# Fitting a nanobody to a strand edge and loop of glutaredoxin

This site on a gammaproteobacterial glutaredoxin poses a mixed chemical problem. An exposed strand edge lies beside a glycine-rich turn, with acidic side chains scattered among a few hydrophobic ones. A binder has to replace the water around these polar groups with suitable partners.

Target sequence: MRLFFRYFFKLVHLIVGPMLLAWDWATTPKGIDREREQQQRIDEETQNFTLYQFRTCPFCIKVRRAIKRLSLNIDQCDAQRNGPCREALLEGGGAVKVPCLKIARADGTTEWLYESNDIIAYLQQNYA

Starting nanobody: QVQLVESGGGLVQAGGSLRLSCAASGSIFSINAGGWYRQAPGKQRELVAVIDSDGSTRYADSVEGRSTISSDNAKNTVYLQLSSLKPEDTAVYYCNAAVQEADRRHVITQYWGQGTQVTVSS

Modelled complex:
């Protein structure tokens, strides 16, 4: 009886994991459609933006879904392990906290925006 | 808006010491990271030292054991002490700070100073 429940929960987790990934993929909203020239201008503006994230972080998932919904092409950098991504986040933003959006503008200014809700609000206000 | 002003550069003999200061002015809630970078003629800007808000420090290999970075949060100032100076330390030294401004929640802005010349003669 105890072995049945132990293996049952292991089996559920083994099946649920891929199903959650498939569900997330299938339920991610389609991005908005734009004219090609408008999309190119937005892509040019955001080409130097970077989302610093941990892949499994729920707040990071919220931001990635918003990026997809807004049809944005923003580079993503996994800061979970030691490496260039984590170092850049610490040196620039001052803290290894995710999600964080690096906003590098053409005029040379760089801002590091923390908090998933603030990141999403920024992206919606500027690119919806 | 925030301005960073470096001071403490100049001409020094090899083997000597300098203390560089970087004072931040403006409407500042916190300095989340401070750093010193340098650029020698014909070379790219390189990291010298970084200090974060927890006081953790990191140094480039070229200056480790000869440099100390520190901060005074009450004065919004970051310091770099360089000792046992060598002619190859000759460069323009730039301060960088990751600053949270007083009225911008969750936004950290990177600022750079204009640089201070350090020249080490043999």

All structures and binding outcomes here are computed predictions, not measurements. Numbering is sequential along each chain and follows no antibody scheme.

At the start, the binder's CDR3 runs along the target strand, with H106, I108 and Q110 making backbone hydrogen bonds to target Y114, W112 and T110, respectively. Binder R58 and R104 form salt bridges with target E91 and E111. Each variant is made from, and compared with, the best design so far, the working design.

## R to N at position 105, H to W at position 106

From what the model says, these CDR3 mutations likely diminish binding. Binder R105 only grazes target D118, whereas H106 hydrogen-bonds to it and lies against target Y114 and E115. The variant cannot be placed reliably. The bulky tryptophan is a reasonable suspect, but the two effects are not separated.

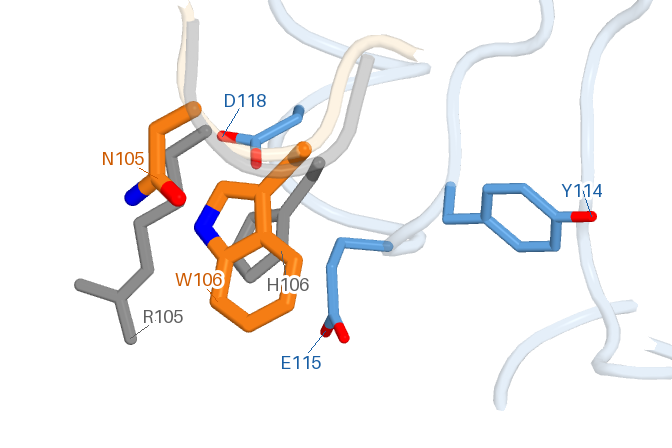
H to W at position 106 and R to N at position 105 near target Y114, E115 and D118, with old side chains gray, new ones orange and target residues blue. These views use one predicted model apiece and draw its polar contacts as dashes; the discussion ignores those that don't recur across predictions.

## S to T at position 56, A to G at position 98

This pair is predicted to strengthen binding greatly, and the variant becomes the working design. Position 56 in CDR2 has no persistent target contact either way. In CDR3, A98 brushes target G92 and G93, and the glycine brushes only G92.

The larger changes lie elsewhere. Binder S53 gains a backbone hydrogen bond with target G94, binder V50 meets target E91, and binder Q110 stops packing against target G92 and W112. Removing a methyl group may let CDR2 settle against the turn, though neither mutation can be credited alone.

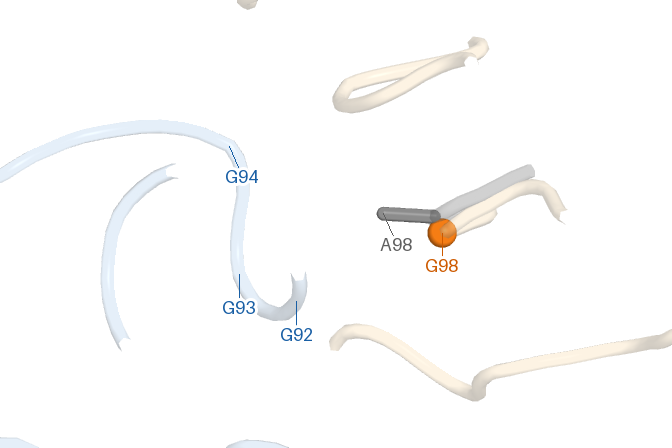
A to G at position 98, beside target G92, G93 and G94.

## H to Y at position 106

The variant is expected to engage the target far less strongly than the working design. Tyrosine preserves the backbone bond to target Y114 and the packing against Y114 and E115, but loses the hydrogen bond to D118. Histidine apparently places a donor where the longer phenol cannot.

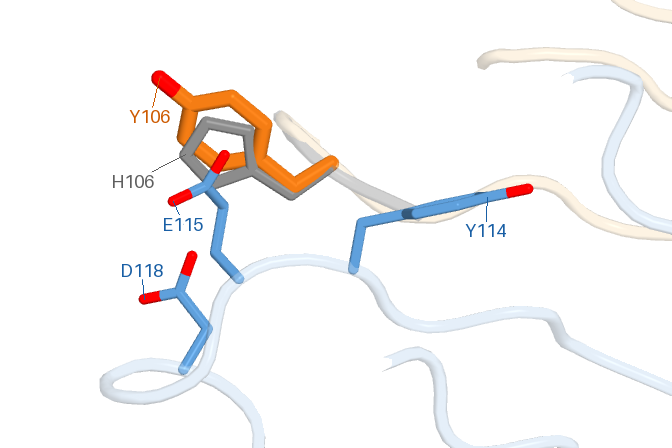
H to Y at position 106, with target Y114, E115 and D118.

## I to F at position 108

In predicted binding, this CDR3 mutation is a large step backward. Binder I108 rests against target G93 and Y114 while its backbone pairs with W112. With phenylalanine the model finds no dependable arrangement, suggesting that the ring is too large for the space between turn and strand.

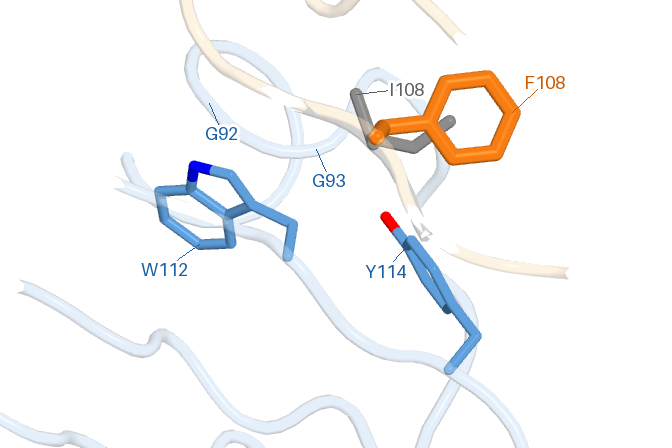
I to F at position 108, among target G92, G93, W112 and Y114.

## D to G at position 103

By the model's account, this CDR3 mutation likely enhances binding, and it joins T56 and G98 in the working design. Neither residue contacts the target consistently, so contacts do not explain the gain. Glycine may ease the loop's turn, or removing a negative charge may help near an acidic surface.

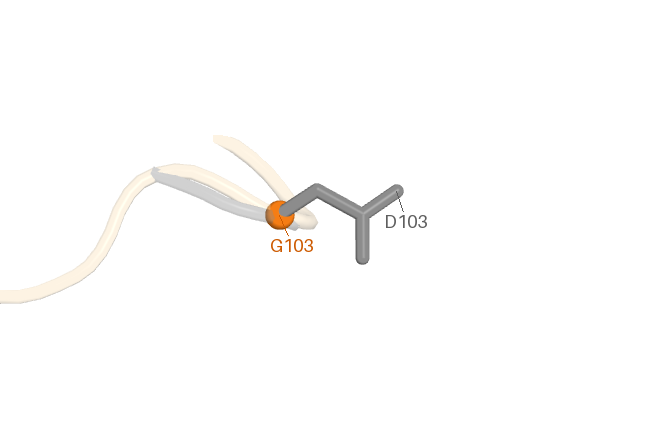
D to G at position 103, with no target residue close enough to draw.

## I to K at position 108, T to R at position 109

Together these mutations sharply weaken predicted binding. Binder T109 lies against target E111, so arginine might seem a natural partner, but the variant has no reliable placement. Lysine also brings a charge to the spot where isoleucine packs, which could be costly. Either mutation might be responsible.

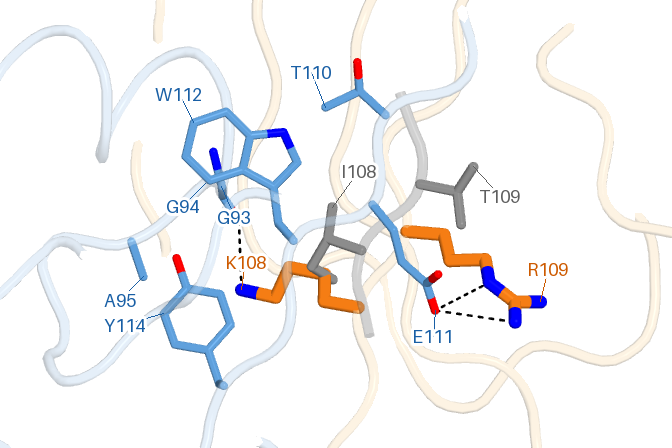
I to K at position 108 and T to R at position 109, near target G93, E111, W112 and Y114.

## N to H at position 32, R to H at position 104

This variant is modelled as binding much less strongly than the working design. Position 32 in CDR1 just skims target G93 and G94 with either residue. In CDR3, H104 loses the salt bridge to target E111 and finds no lasting replacement. That is the likelier cause, since histidine is shorter than arginine and mostly neutral.

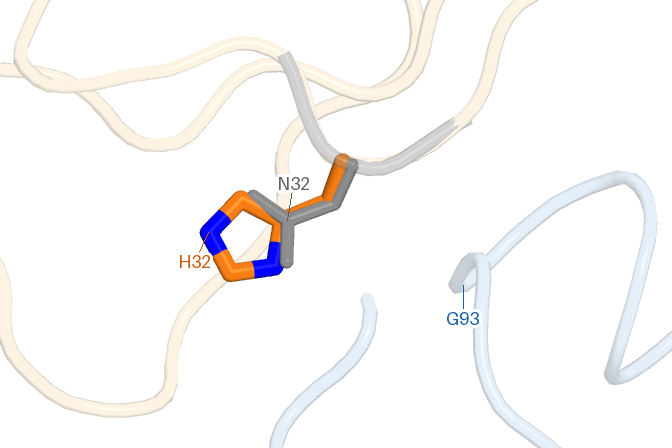
N to H at position 32, beside target G93.

## R to H at position 58

For computed binding, this CDR2 mutation is a major setback. The salt bridge to target E91 disappears, and histidine makes no stable contact. With only one residue changed, this is more direct evidence that a long, positive side chain suits the acidic helix.

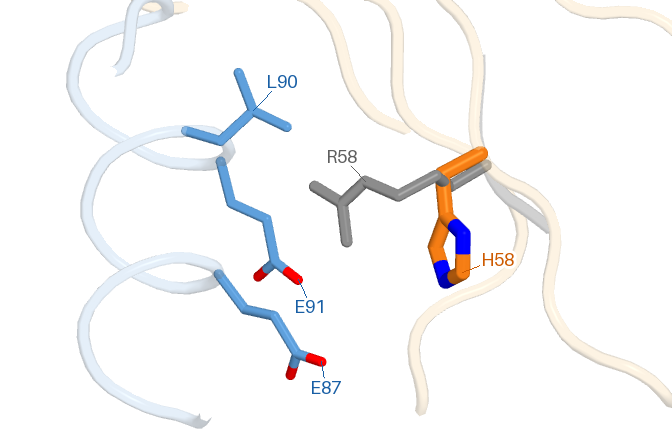
R to H at position 58, with target E87, L90 and E91.

## V to I at position 50, R to V at position 104

The model suggests that this pair greatly diminishes binding. In CDR2, isoleucine turns a marginal contact with target E91 into packing against L90 and E91. Binder V104, however, cannot bridge to target E111. Both variants lacking R104 fare badly, which points to the salt bridge, although each carries a second mutation.

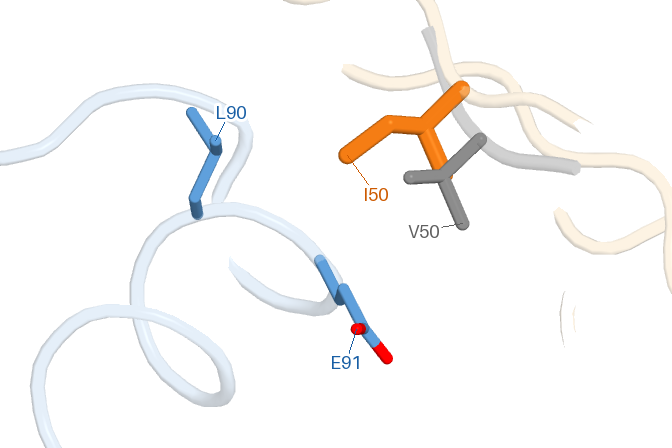
V to I at position 50, beside target L90 and E91.

## R to P at position 105, I to F at position 108

These CDR3 mutations are predicted to weaken binding severely, and the bound arrangement becomes uncertain. Proline removes an arginine that scarcely reaches target D118, and it constrains the backbone. F108 alone already gives a similar result, so we learn little about the proline.

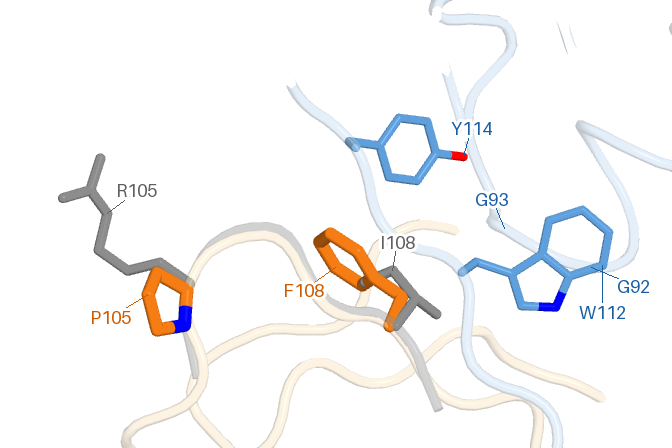
I to F at position 108 and R to P at position 105, with target G92, G93, W112 and Y114.

## D to E at position 54, I to V at position 108

This variant is expected to bind about as strongly as the working design, and it is not carried forward. Position 54 in CDR2 makes no sustained contact with either side chain. Binder V108 retains the packing against target G93 and the backbone bond to W112 but loses Y114. That contact seems dispensable, unless binder E54 compensates for it.

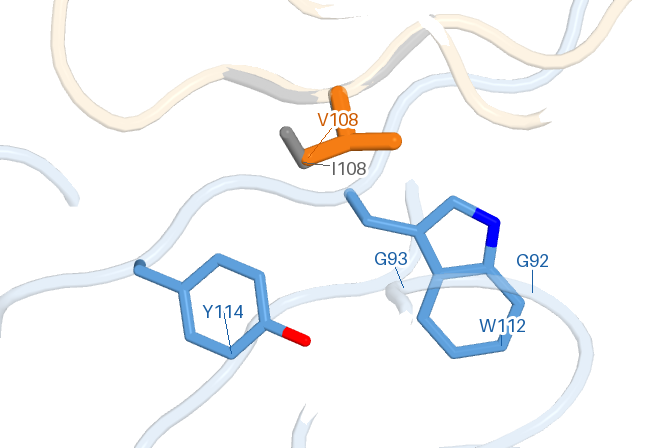
I to V at position 108, among target G92, G93, W112 and Y114.

## S to P at position 53

In modelled binding, this CDR2 mutation is a large loss. Serine hydrogen-bonds to the backbone of target G94 through both its own backbone and its hydroxyl. Proline, with neither an amide hydrogen nor a hydroxyl, merely rests against target L90 and G94.

The neighbors shift too. Binder N32 and A33 gain packing against target G94 and E91, respectively, but binder I108 leaves target Y114, and binder D52 moves off target L90 toward the like-charged E91. The lost hydrogen bonds and this repulsion probably outweigh the new packing.

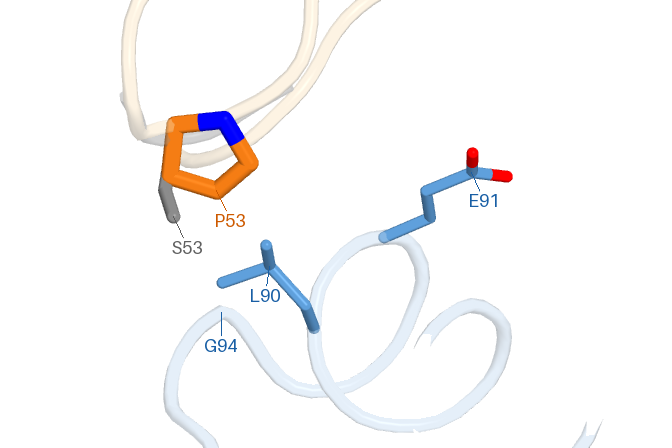
S to P at position 53, with the old binder laid onto the new pose near target L90, E91 and G94.

## Q to Y at position 110

According to the model, this CDR3 mutation likely reduces binding a great deal. Binder Q110 pairs its backbone with target T110, packs against it and hydrogen-bonds to target W112. The tyrosine variant yields no trustworthy complex. A rigid ring may be unable to follow the slim, flexible glutamine at this end of the strand.

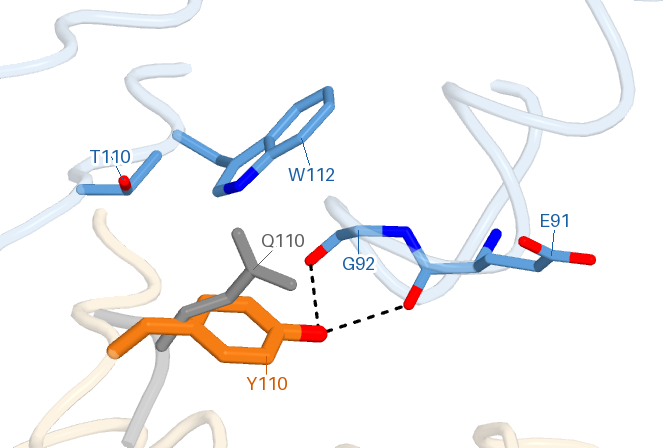
Q to Y at binder position 110, with target E91, G92, T110 and W112.

## D to Y at position 52

This CDR2 mutation greatly weakens computed binding. Tyrosine lies against target L90 as aspartate does, but binder S53 loses its hydrogen bonds to target G94, and binder I108 loses target Y114. The added bulk plausibly pushes CDR2 off the turn.

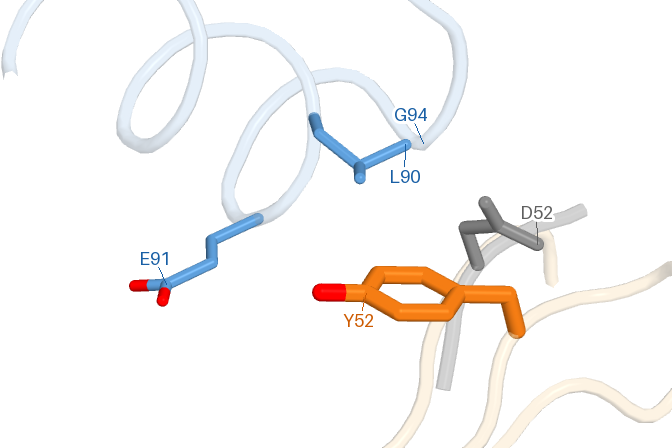
D to Y at position 52, near target L90, E91 and G94.

## R to Y at position 58

The variant is predicted to hold the target far more weakly than the working design. Tyrosine exchanges the salt bridge with target E91 for packing against L90. Taken with the histidine result, this suggests that a ring cannot substitute for arginine's charge and reach.

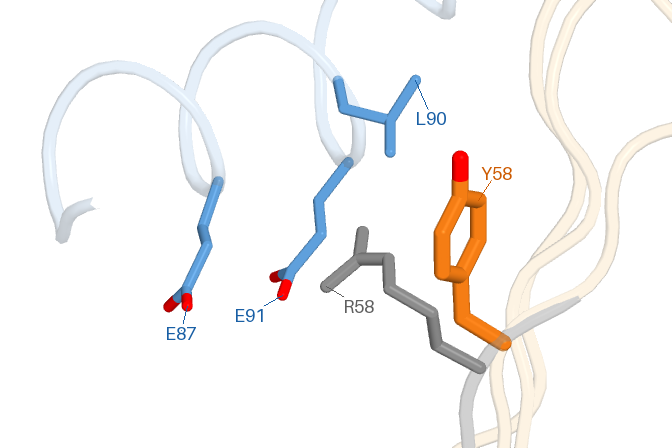
R to Y at position 58, with target E87, L90 and E91.

## The resulting design and what the target wants

The best design carries S to T at position 56, A to G at position 98 and D to G at position 103. Its predicted binding is far better than the starting nanobody's, and its interface is modelled confidently.

Final sequence: QVQLVESGGGLVQAGGSLRLSCAASGSIFSINAGGWYRQAPGKQRELVAVIDSDGTTRYADSVEGRSTISSDNAKNTVYLQLSSLKPEDTAVYYCNAGVQEAGRRHVITQYWGQGTQVTVSS

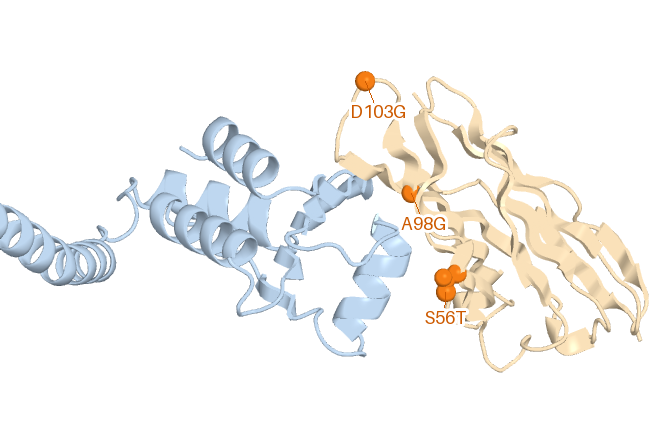
The final complex, with the target pale blue, the binder pale orange and side chains that differ from the start as orange spheres.

The predictions favor a CDR3 that pairs with the target strand through binder positions 106, 108 and 110. They prefer histidine at 106 to reach target D118, a branched aliphatic residue such as isoleucine or valine at 108, and glutamine at 110. Binder V107 and T109 lie against target E111. On either side, they favor arginines at 58 and 104 for target E91 and E111, while a compact D52 and a hydrogen-bonding S53 fit CDR2 against target L90 and G94.

They argue against larger aromatics at binder positions 52, 106, 108 and 110, proline at 53, and trading a salt bridge for packing. The predicted gains come from positions that make little or no contact themselves, and both improved variants introduce a glycine into CDR3 while leaving the main contact residues in place.